# Minibinder substitutions against a Schumannella IrrE-like protein

The target is an IrrE N-terminal-like domain-containing protein from Schumannella.

Target sequence: MIDPWDAARRMGIRVETSAIPEAGRWYDDHRLILLRSGLGPVAERCTLAHELGHAALGHSTSTPRNERTADQWAALRLIDHGQLVRLAAAYPAQPTRWAYELDVTKKLMLAYLSGAADSRSAVRAAPPRDSRLSAPSAGRGR

Starting binder: MEIEEAFKSIYEFLNEEYKEKLEEYYERLKKAIESGDERAAYELLIMIGFVGYVDLVEETGDPEKYKRFQEEFGEFFKAVKEELERRSR

Predicted structure:
């Protein structure tokens, strides 16, 4: 489990709030994340982690695959496996309840679950292109 | 064994379209249990419950059936957890 704000600082990524229609945007060429103003704390944290996923995975376009893998990247970092197992034992088959207890969005909880039994191992680690992630922009950099 | 009976109990809740995925996860779960791979076993357990959620909540929207599924799945989860603990002793 990470603090996405601390991760953004360590990655050399600026984070700003803006009146944008989406929850967040990643601008690769400026190393900038915009978060929509007025997000609740859980949504803001999860959105920031999602945009950091675009940066870590080298994304330059907002394709359905890139959105899905950015969600999986964020989910793996915000959701602790051991805590999830304990919640699943206490609240069997209740992913909405697990999301609530873990302070993550339902979207990220479902992204974690959709990827858990798969060979999406590249999502589990930041790519080795890691010197402050030179790279990609969700929705920009094309 | 209790695991197989518990699995059959939850299997019957699902629409046919989702039963194939449930069977796939269960075969992999059995292999994970047999090899002592606790992390994979718990991940597959969680995925089996998630198939029930997708079928009964997102596709069907039958909360009473889902609640019964959750109860039966809870017994299935417990049975697998106990077997994993037994094998680790």
């Amino acid at each position: 489990m990470i603090d996405p704000w601390d991760a953004a600082r360590r990655m050399g990524i600026r984070v700003e709030t803006s009146a944008i229609p989406e929850a967040g945007r990643w601008y690769d060429d400026h190393r900038l994340i915009l978060l929509r103003s007025g997000l609740g704390p859980v949504a803001e944290r999860c959105t920031l982690a999602h945009e950091l996923g675009h940066a870590a995975l080298g994304h330059s376009t907002s394709t359905p695959r890139n959105e899905r893998t950015a969600d999986q990247w964020a989910a793996l970092r915000l959701i602790d496996h051991g805590q999830l197992v304990r919640l699943a034992a206490a609240y069997p088959a209740q992913p909405t309840r697990w999301a609530y207890e873990l302070d993550v969005t339902k979207k990220l909880m479902l992204a974690y679950l959709s990827g858990a039994a798969d060979s999406r191992s590249a999502v589990r680690a930041a790519p080795p292109r890691d010197s402050r992630l030179s790279a990609p922009s969700a929705g920009r950099g094309r | 064994m209790e695991i197989e009976e518990a699995f059959k109990s939850i299997y019957e809740f699902l629409n046919e379209e989702y039963k194939e995925k449930l069977e796939e996860y269960y075969e992999r779960l059995k292999k994970a249990i047999e090899s002592g791979d606790e992390r994979a076993a718990y991940e597959l357990l969680i995925m089996i419950g998630f198939v029930g959620y997708v079928d009964l909540v997102e596709e069907t929207g039958d909360p009473e059936k889902y609640k019964r599924f959750q109860e039966e799945f809870g017994e299935f989860f417990k049975a697998v957890k106990e077997e994993l603990e037994r094998r680790s002793r």

Every structure and binding outcome here is computed, and none is measured.

## 1. S35A/E43Q

Binder S35, in helix 2, has no stable target contact, while E43, in helix 3, rests against target H81. The pair is predicted to improve binding greatly and becomes the incumbent.

Q43 hydrogen-bonds to the backbone of target Y112 and packs against Y112, L113 and A116. Binder R39, L44 and I46 also gain contacts along that helix. A neutral amide probably tolerates burial better than a carboxylate, and it can donate a hydrogen bond, though S35A may contribute too.

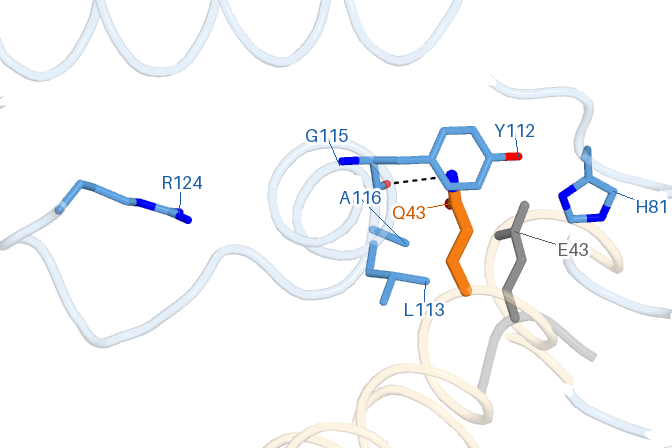
E43Q, with the old side chain gray and the new one orange, beside target H81, Y112, L113 and A116 in blue. Here and below, any dashes link polar atoms that lie close in one sampled model; some don't hold up in repeat predictions, and the text doesn't count them.

## 2. R39Q/F77W

Binder R39, in helix 3, touches target H81 and hydrogen-bonds to Y112. In helix 4, binder F77 covers target A88 and A89. Predicted affinity decreases sharply.

The binder shifts, Q39 only grazes target H81, and binder Q43 loses packing. W77 still covers both alanines. Either the shorter reach at 39 or the larger ring at 77 could be responsible.

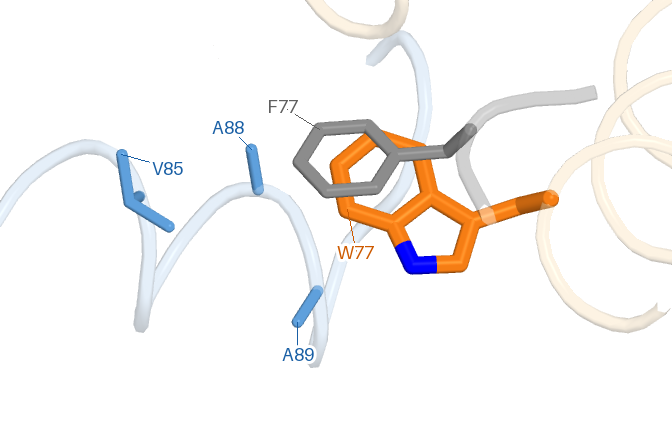
F77W beside target V85, A88 and A89.

## 3. Q43Y/G49L/F77L

Binder Q43 bonds to target Y112, G49 in helix 3 skims target A93, and F77 covers the target's alanine pair. This mutant underperforms badly in silico.

It docks differently, with Y43 just brushing target L113 and neither leucine holding a contact. Added bulk on helix 3 may prevent the earlier fit.

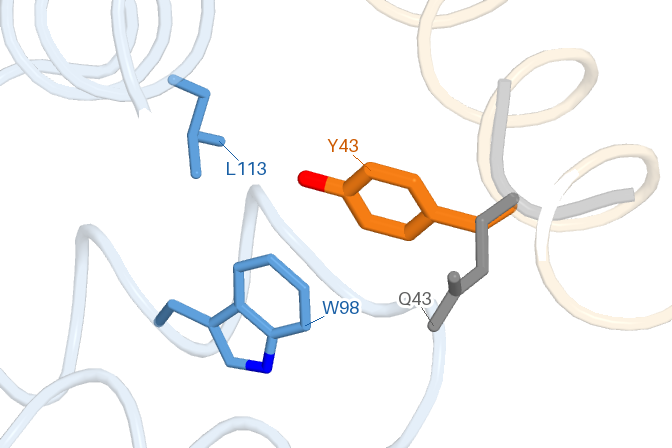
Q43Y near target W98 and L113, with the old binder superimposed on the new pose.

## 4. R28K/M47L/F50K

Binder R28, in helix 2, bonds to the backbone of target A117 and salt-bridges D118. On helix 3, M47 touches target L110, L113 and S114, while F50 touches target P95, L110 and L113. The combination is predicted to be strongly deleterious.

No reliable complex emerges. A lysine charge facing that hydrophobic patch is a plausible cause, though it is not tested alone.

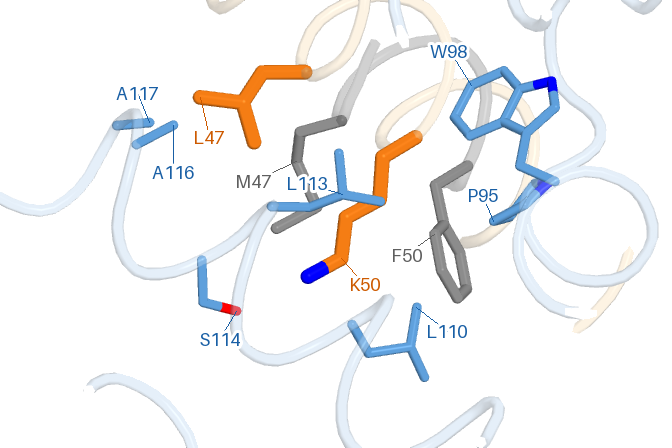
M47L/F50K beside target P95, L110, L113 and S114.

## 5. A40G/I46V

On binder helix 3, A40 grazes target A116, and I46 nestles among target L84, V85, A88, W98 and L113. These substitutions are predicted to impair binding severely.

The binder's placement becomes uncertain. Valine may underfill the hydrophobic pocket, and glycine may loosen the helix.

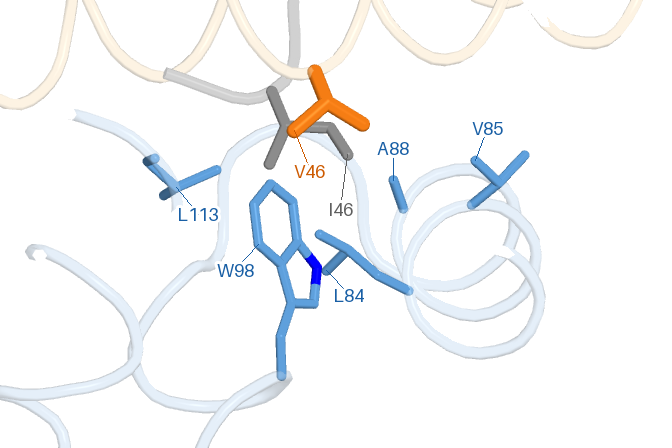
I46V among target L84, V85, A88, W98 and L113.

## 6. R28K/F50A/V54E

Binder R28 holds target A117 and D118, F50 lies on target P95, L110 and L113, and V54 in helix 3 has no stable partner. Predicted affinity increases, making this the incumbent, with S35A/E43Q retained.

K28 only brushes target A117, A50 keeps just target P95, and E54 makes no lasting contact. Binder R39 gains packing on target Y112 and Y66 on target A93, while M47 loses target L110. The contacts do not readily explain the gain, although removing the ring might let neighbors settle. R28K also appears in mutant 4, so it is unlikely to explain that loss alone.

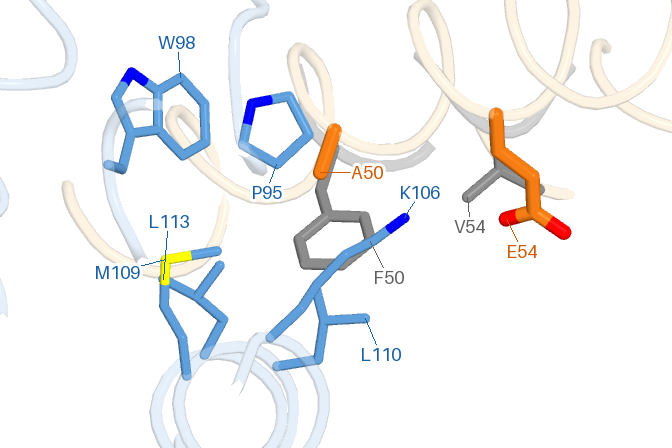
F50A/V54E near target P95, K106, L110 and L113.

## 7. R39E/E58I/Q70Y

Binder R39 engages target H81 and Y112, E58 in helix 3 salt-bridges target K106, and Q70 in helix 4 bonds to the backbone of target P92. A large decrease in predicted affinity follows.

There is no dependable pose to inspect. Replacing polar anchors at both ends of the interface probably costs too much.

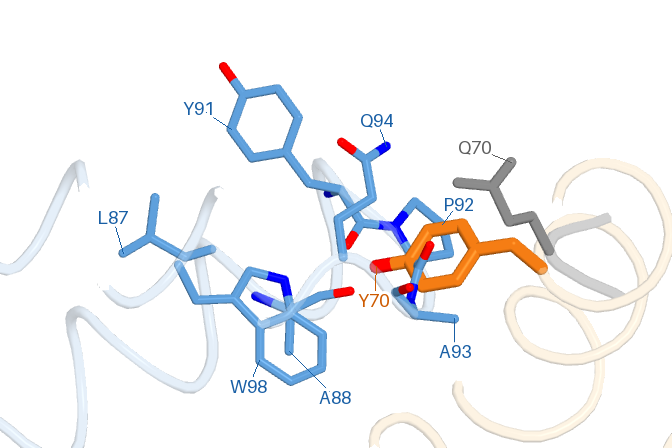
Q70Y near target P92, A93 and Q94, with the mutant superimposed on the earlier pose.

## 8. R39K/A40L/Q70M

Binder R39 and Q70 hydrogen-bond to target Y112 and P92, respectively, and A40 skims target A116. In silico, the mutant underperforms by a wide margin.

K39 keeps target H81 but loses Y112, L40 hardly reaches target R120, and M70 rests on target Q94. Binder Q43 also loses its backbone bond. Positive charge alone may not replace arginine's guanidinium, though the other substitutions cloud that reading.

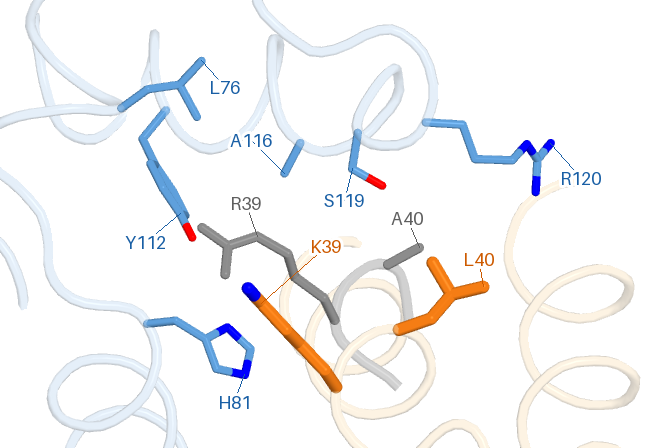
R39K/A40L beside target H81, Y112, A116 and R120.

## 9. R39F/Q43E

Binder R39 and Q43 both pack against and hydrogen-bond to target Y112. Replacing them is predicted to be deleterious.

In a shifted pose, F39 touches target H81, while E43 bonds to target H81 and Y112 and salt-bridges R120. However, binder I46 and M47 both leave target L113. The new polar contacts apparently do not repay the lost hydrophobic packing.

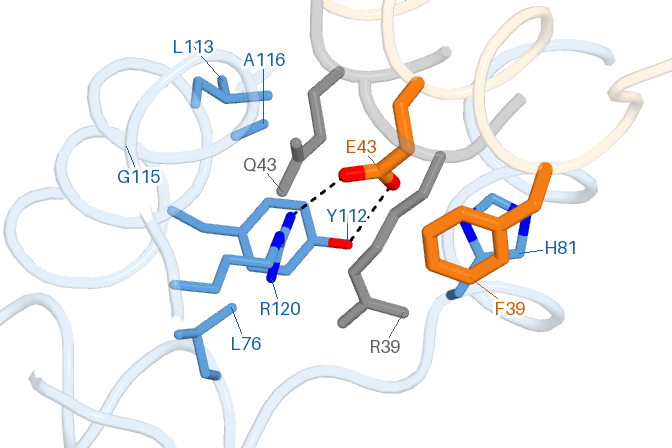
R39F/Q43E beside target H81, Y112, L113 and R120.

## 10. K28L/Q43F/I46Y

Binder K28 grazes target A117, Q43 lies against target Y112, L113 and A116, and I46 fills the pocket by target W98. Predicted affinity decreases steeply.

No convincing docking remains. The aromatic rings may be too large for these sites, and phenylalanine cannot supply glutamine's hydrogen bond.

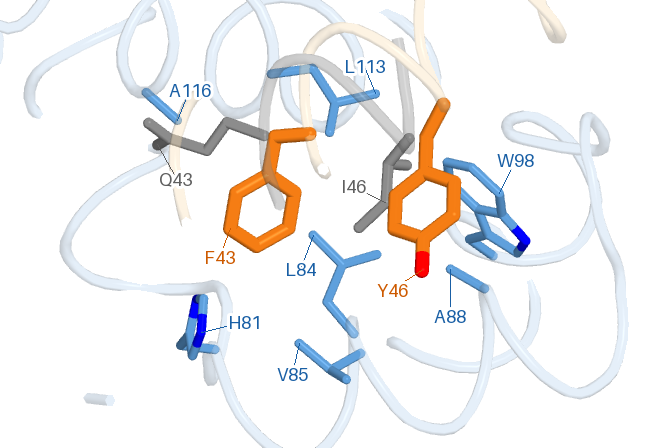
Q43F/I46Y among target H81, L84, W98 and L113.

## 11. R39K/Y53W/E58K

Binder R39 engages target H81 and Y112, Y53 in helix 3 covers target P95 and T96, and E58 pairs with target K106. The set is predicted to impair binding greatly.

K39 retains only target H81, W53 only target P95, and binder Q43 loses its backbone bond. K58 has no stable partner and may be repelled by target K106.

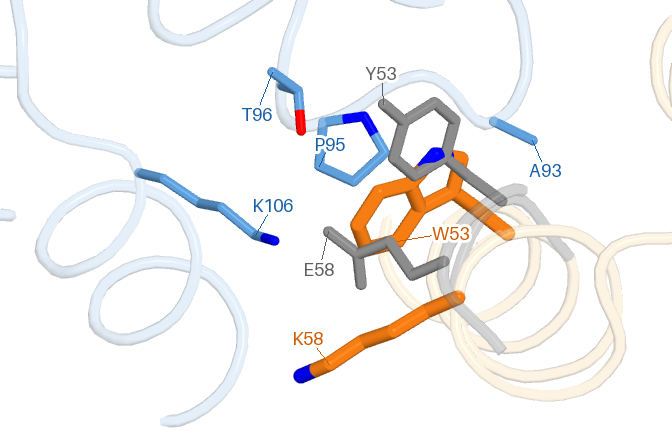
Y53W/E58K near target P95, T96 and K106.

## 12. K28E/A50K/Y53D

Binder K28 skims target A117, while A50 and Y53 share target P95, with Y53 also reaching target T96. This mutant heavily underperforms the incumbent in silico.

Its binding mode is unresolved. Charged groups probably suit the proline's nonpolar ring poorly, which would also fit the lysine at 50 in mutant 4.

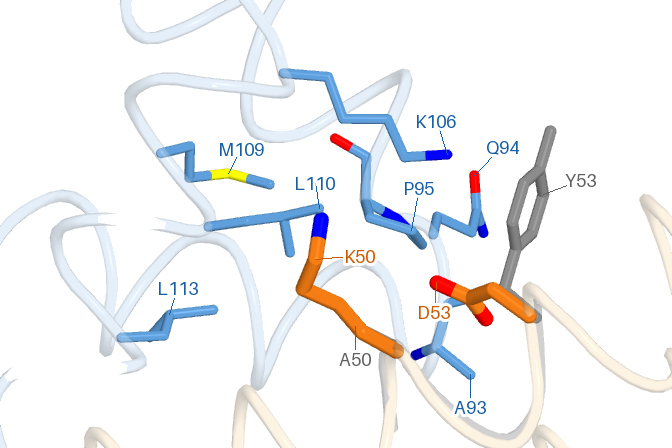
A50K/Y53D near target P95, K106 and L110, with the mutant overlaid on the earlier pose.

## 13. K28I/R39Q/Y53W

Binder K28 brushes target A117, R39 bonds to target Y112, and Y53 rests on target P95 and T96. Together, the substitutions are predicted to be highly deleterious.

Without a trustworthy pose, contacts offer no explanation. R39Q and Y53W each appear in an earlier loss, but never alone.

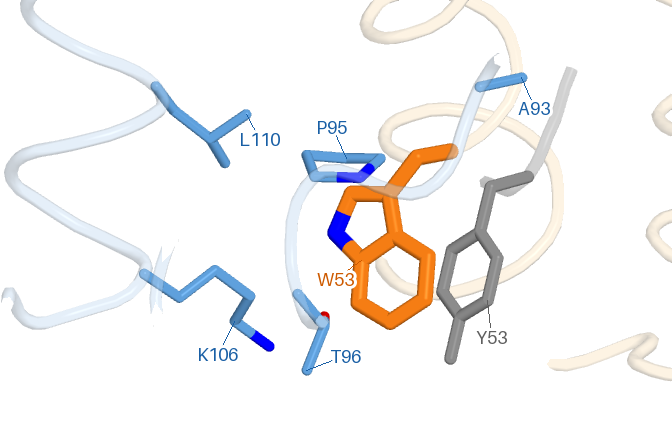
Y53W beside target A93, P95 and T96.

## 14. F73M/F77Y

On binder helix 4, F73 touches target P92, and F77 touches target A88 and A89. Modelled affinity decreases markedly.

M73 packs against target P92 and A93, and Y77 keeps both alanines while bonding to the backbone of target V85. Yet binder R39 and Q43 lose their hydrogen bonds to target Y112, suggesting that local gains on helix 4 can unseat helix 3.

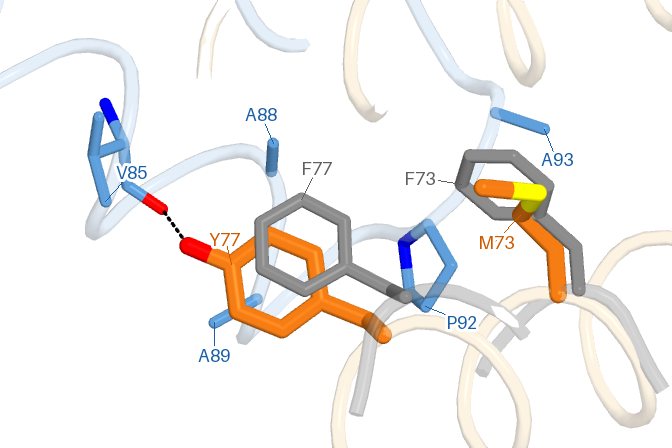
F73M/F77Y beside target V85, A88, A89 and P92.

## 15. Q43L/F77M

Binder Q43 bonds to the backbone of target Y112, and F77 lies over target A88 and A89. The pair is predicted to impair binding substantially.

The binder finds no well-defined position. Leucine lacks a hydrogen-bonding side chain, and flexible methionine may cover the alanines less well than a flat ring.

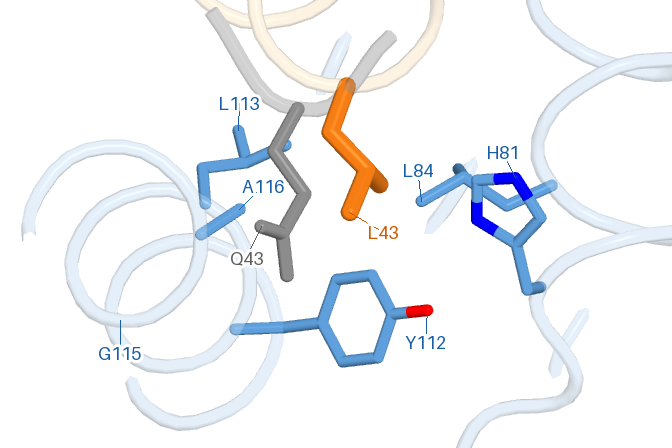
Q43L near target Y112, L113 and A116.

## 16. Q43N/G49A

Binder Q43 reaches the backbone of target Y112, while G49 lightly touches target A93 and W98. Predicted affinity decreases greatly.

The complex cannot be modelled with confidence. Asparagine may be too short to keep the bond, and even a methyl at 49 may crowd the interface.

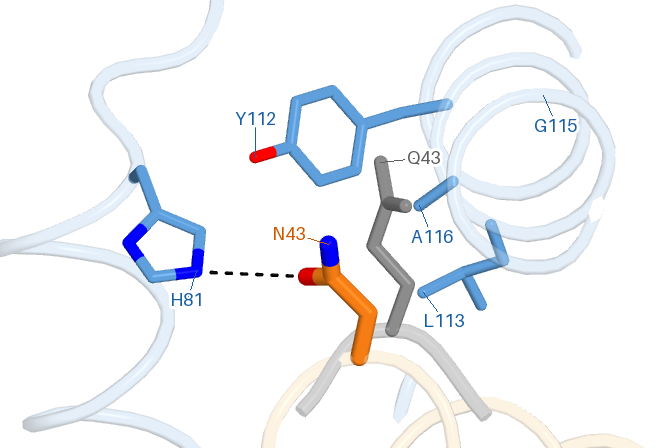
Q43N near target H81, Y112, L113 and A116.

## What the target wants

Mutant 6 is the best design, carrying R28K/S35A/E43Q/F50A/V54E, and its predicted binding is far better than the starting design's.

Final binder: MEIEEAFKSIYEFLNEEYKEKLEEYYEKLKKAIEAGDERAAYQLLIMIGAVGYEDLVEETGDPEKYKRFQEEFGEFFKAVKEELERRSR

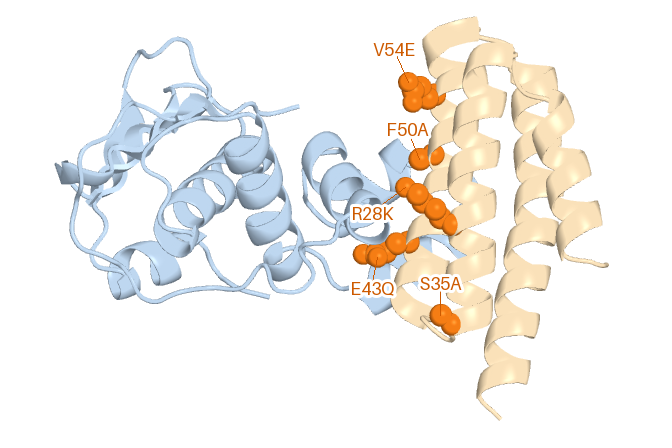
The final complex, with the target pale blue, the binder pale orange and the side chains that differ from the start as orange spheres.

The predictions favor a hydrophobic center on binder helix 3, with I46 in the pocket formed by target L84, V85, A88, W98 and L113, flanked by binder Y42, L44 and M47. Polar anchors sit on either side: arginine at 39 and glutamine at 43 for target Y112, and glutamate at 58 for target K106.

Around target P95, they favor a small alanine at binder position 50 and tyrosine at 53. On helix 4, Y66 and Q70 bond to the backbone of the target's P92–A93 loop, F69 and F73 pack against it, and F77 covers target A88 and A89.

They disfavor resizing binder residues 43 or 46, enlarging G49, placing charge at 50 or 53, and replacing R39, E58 or F77. Because every mutant combines substitutions, these preferences are inferences, but new local contacts repeatedly fail to make up for a loosened hold on target Y112 and L113.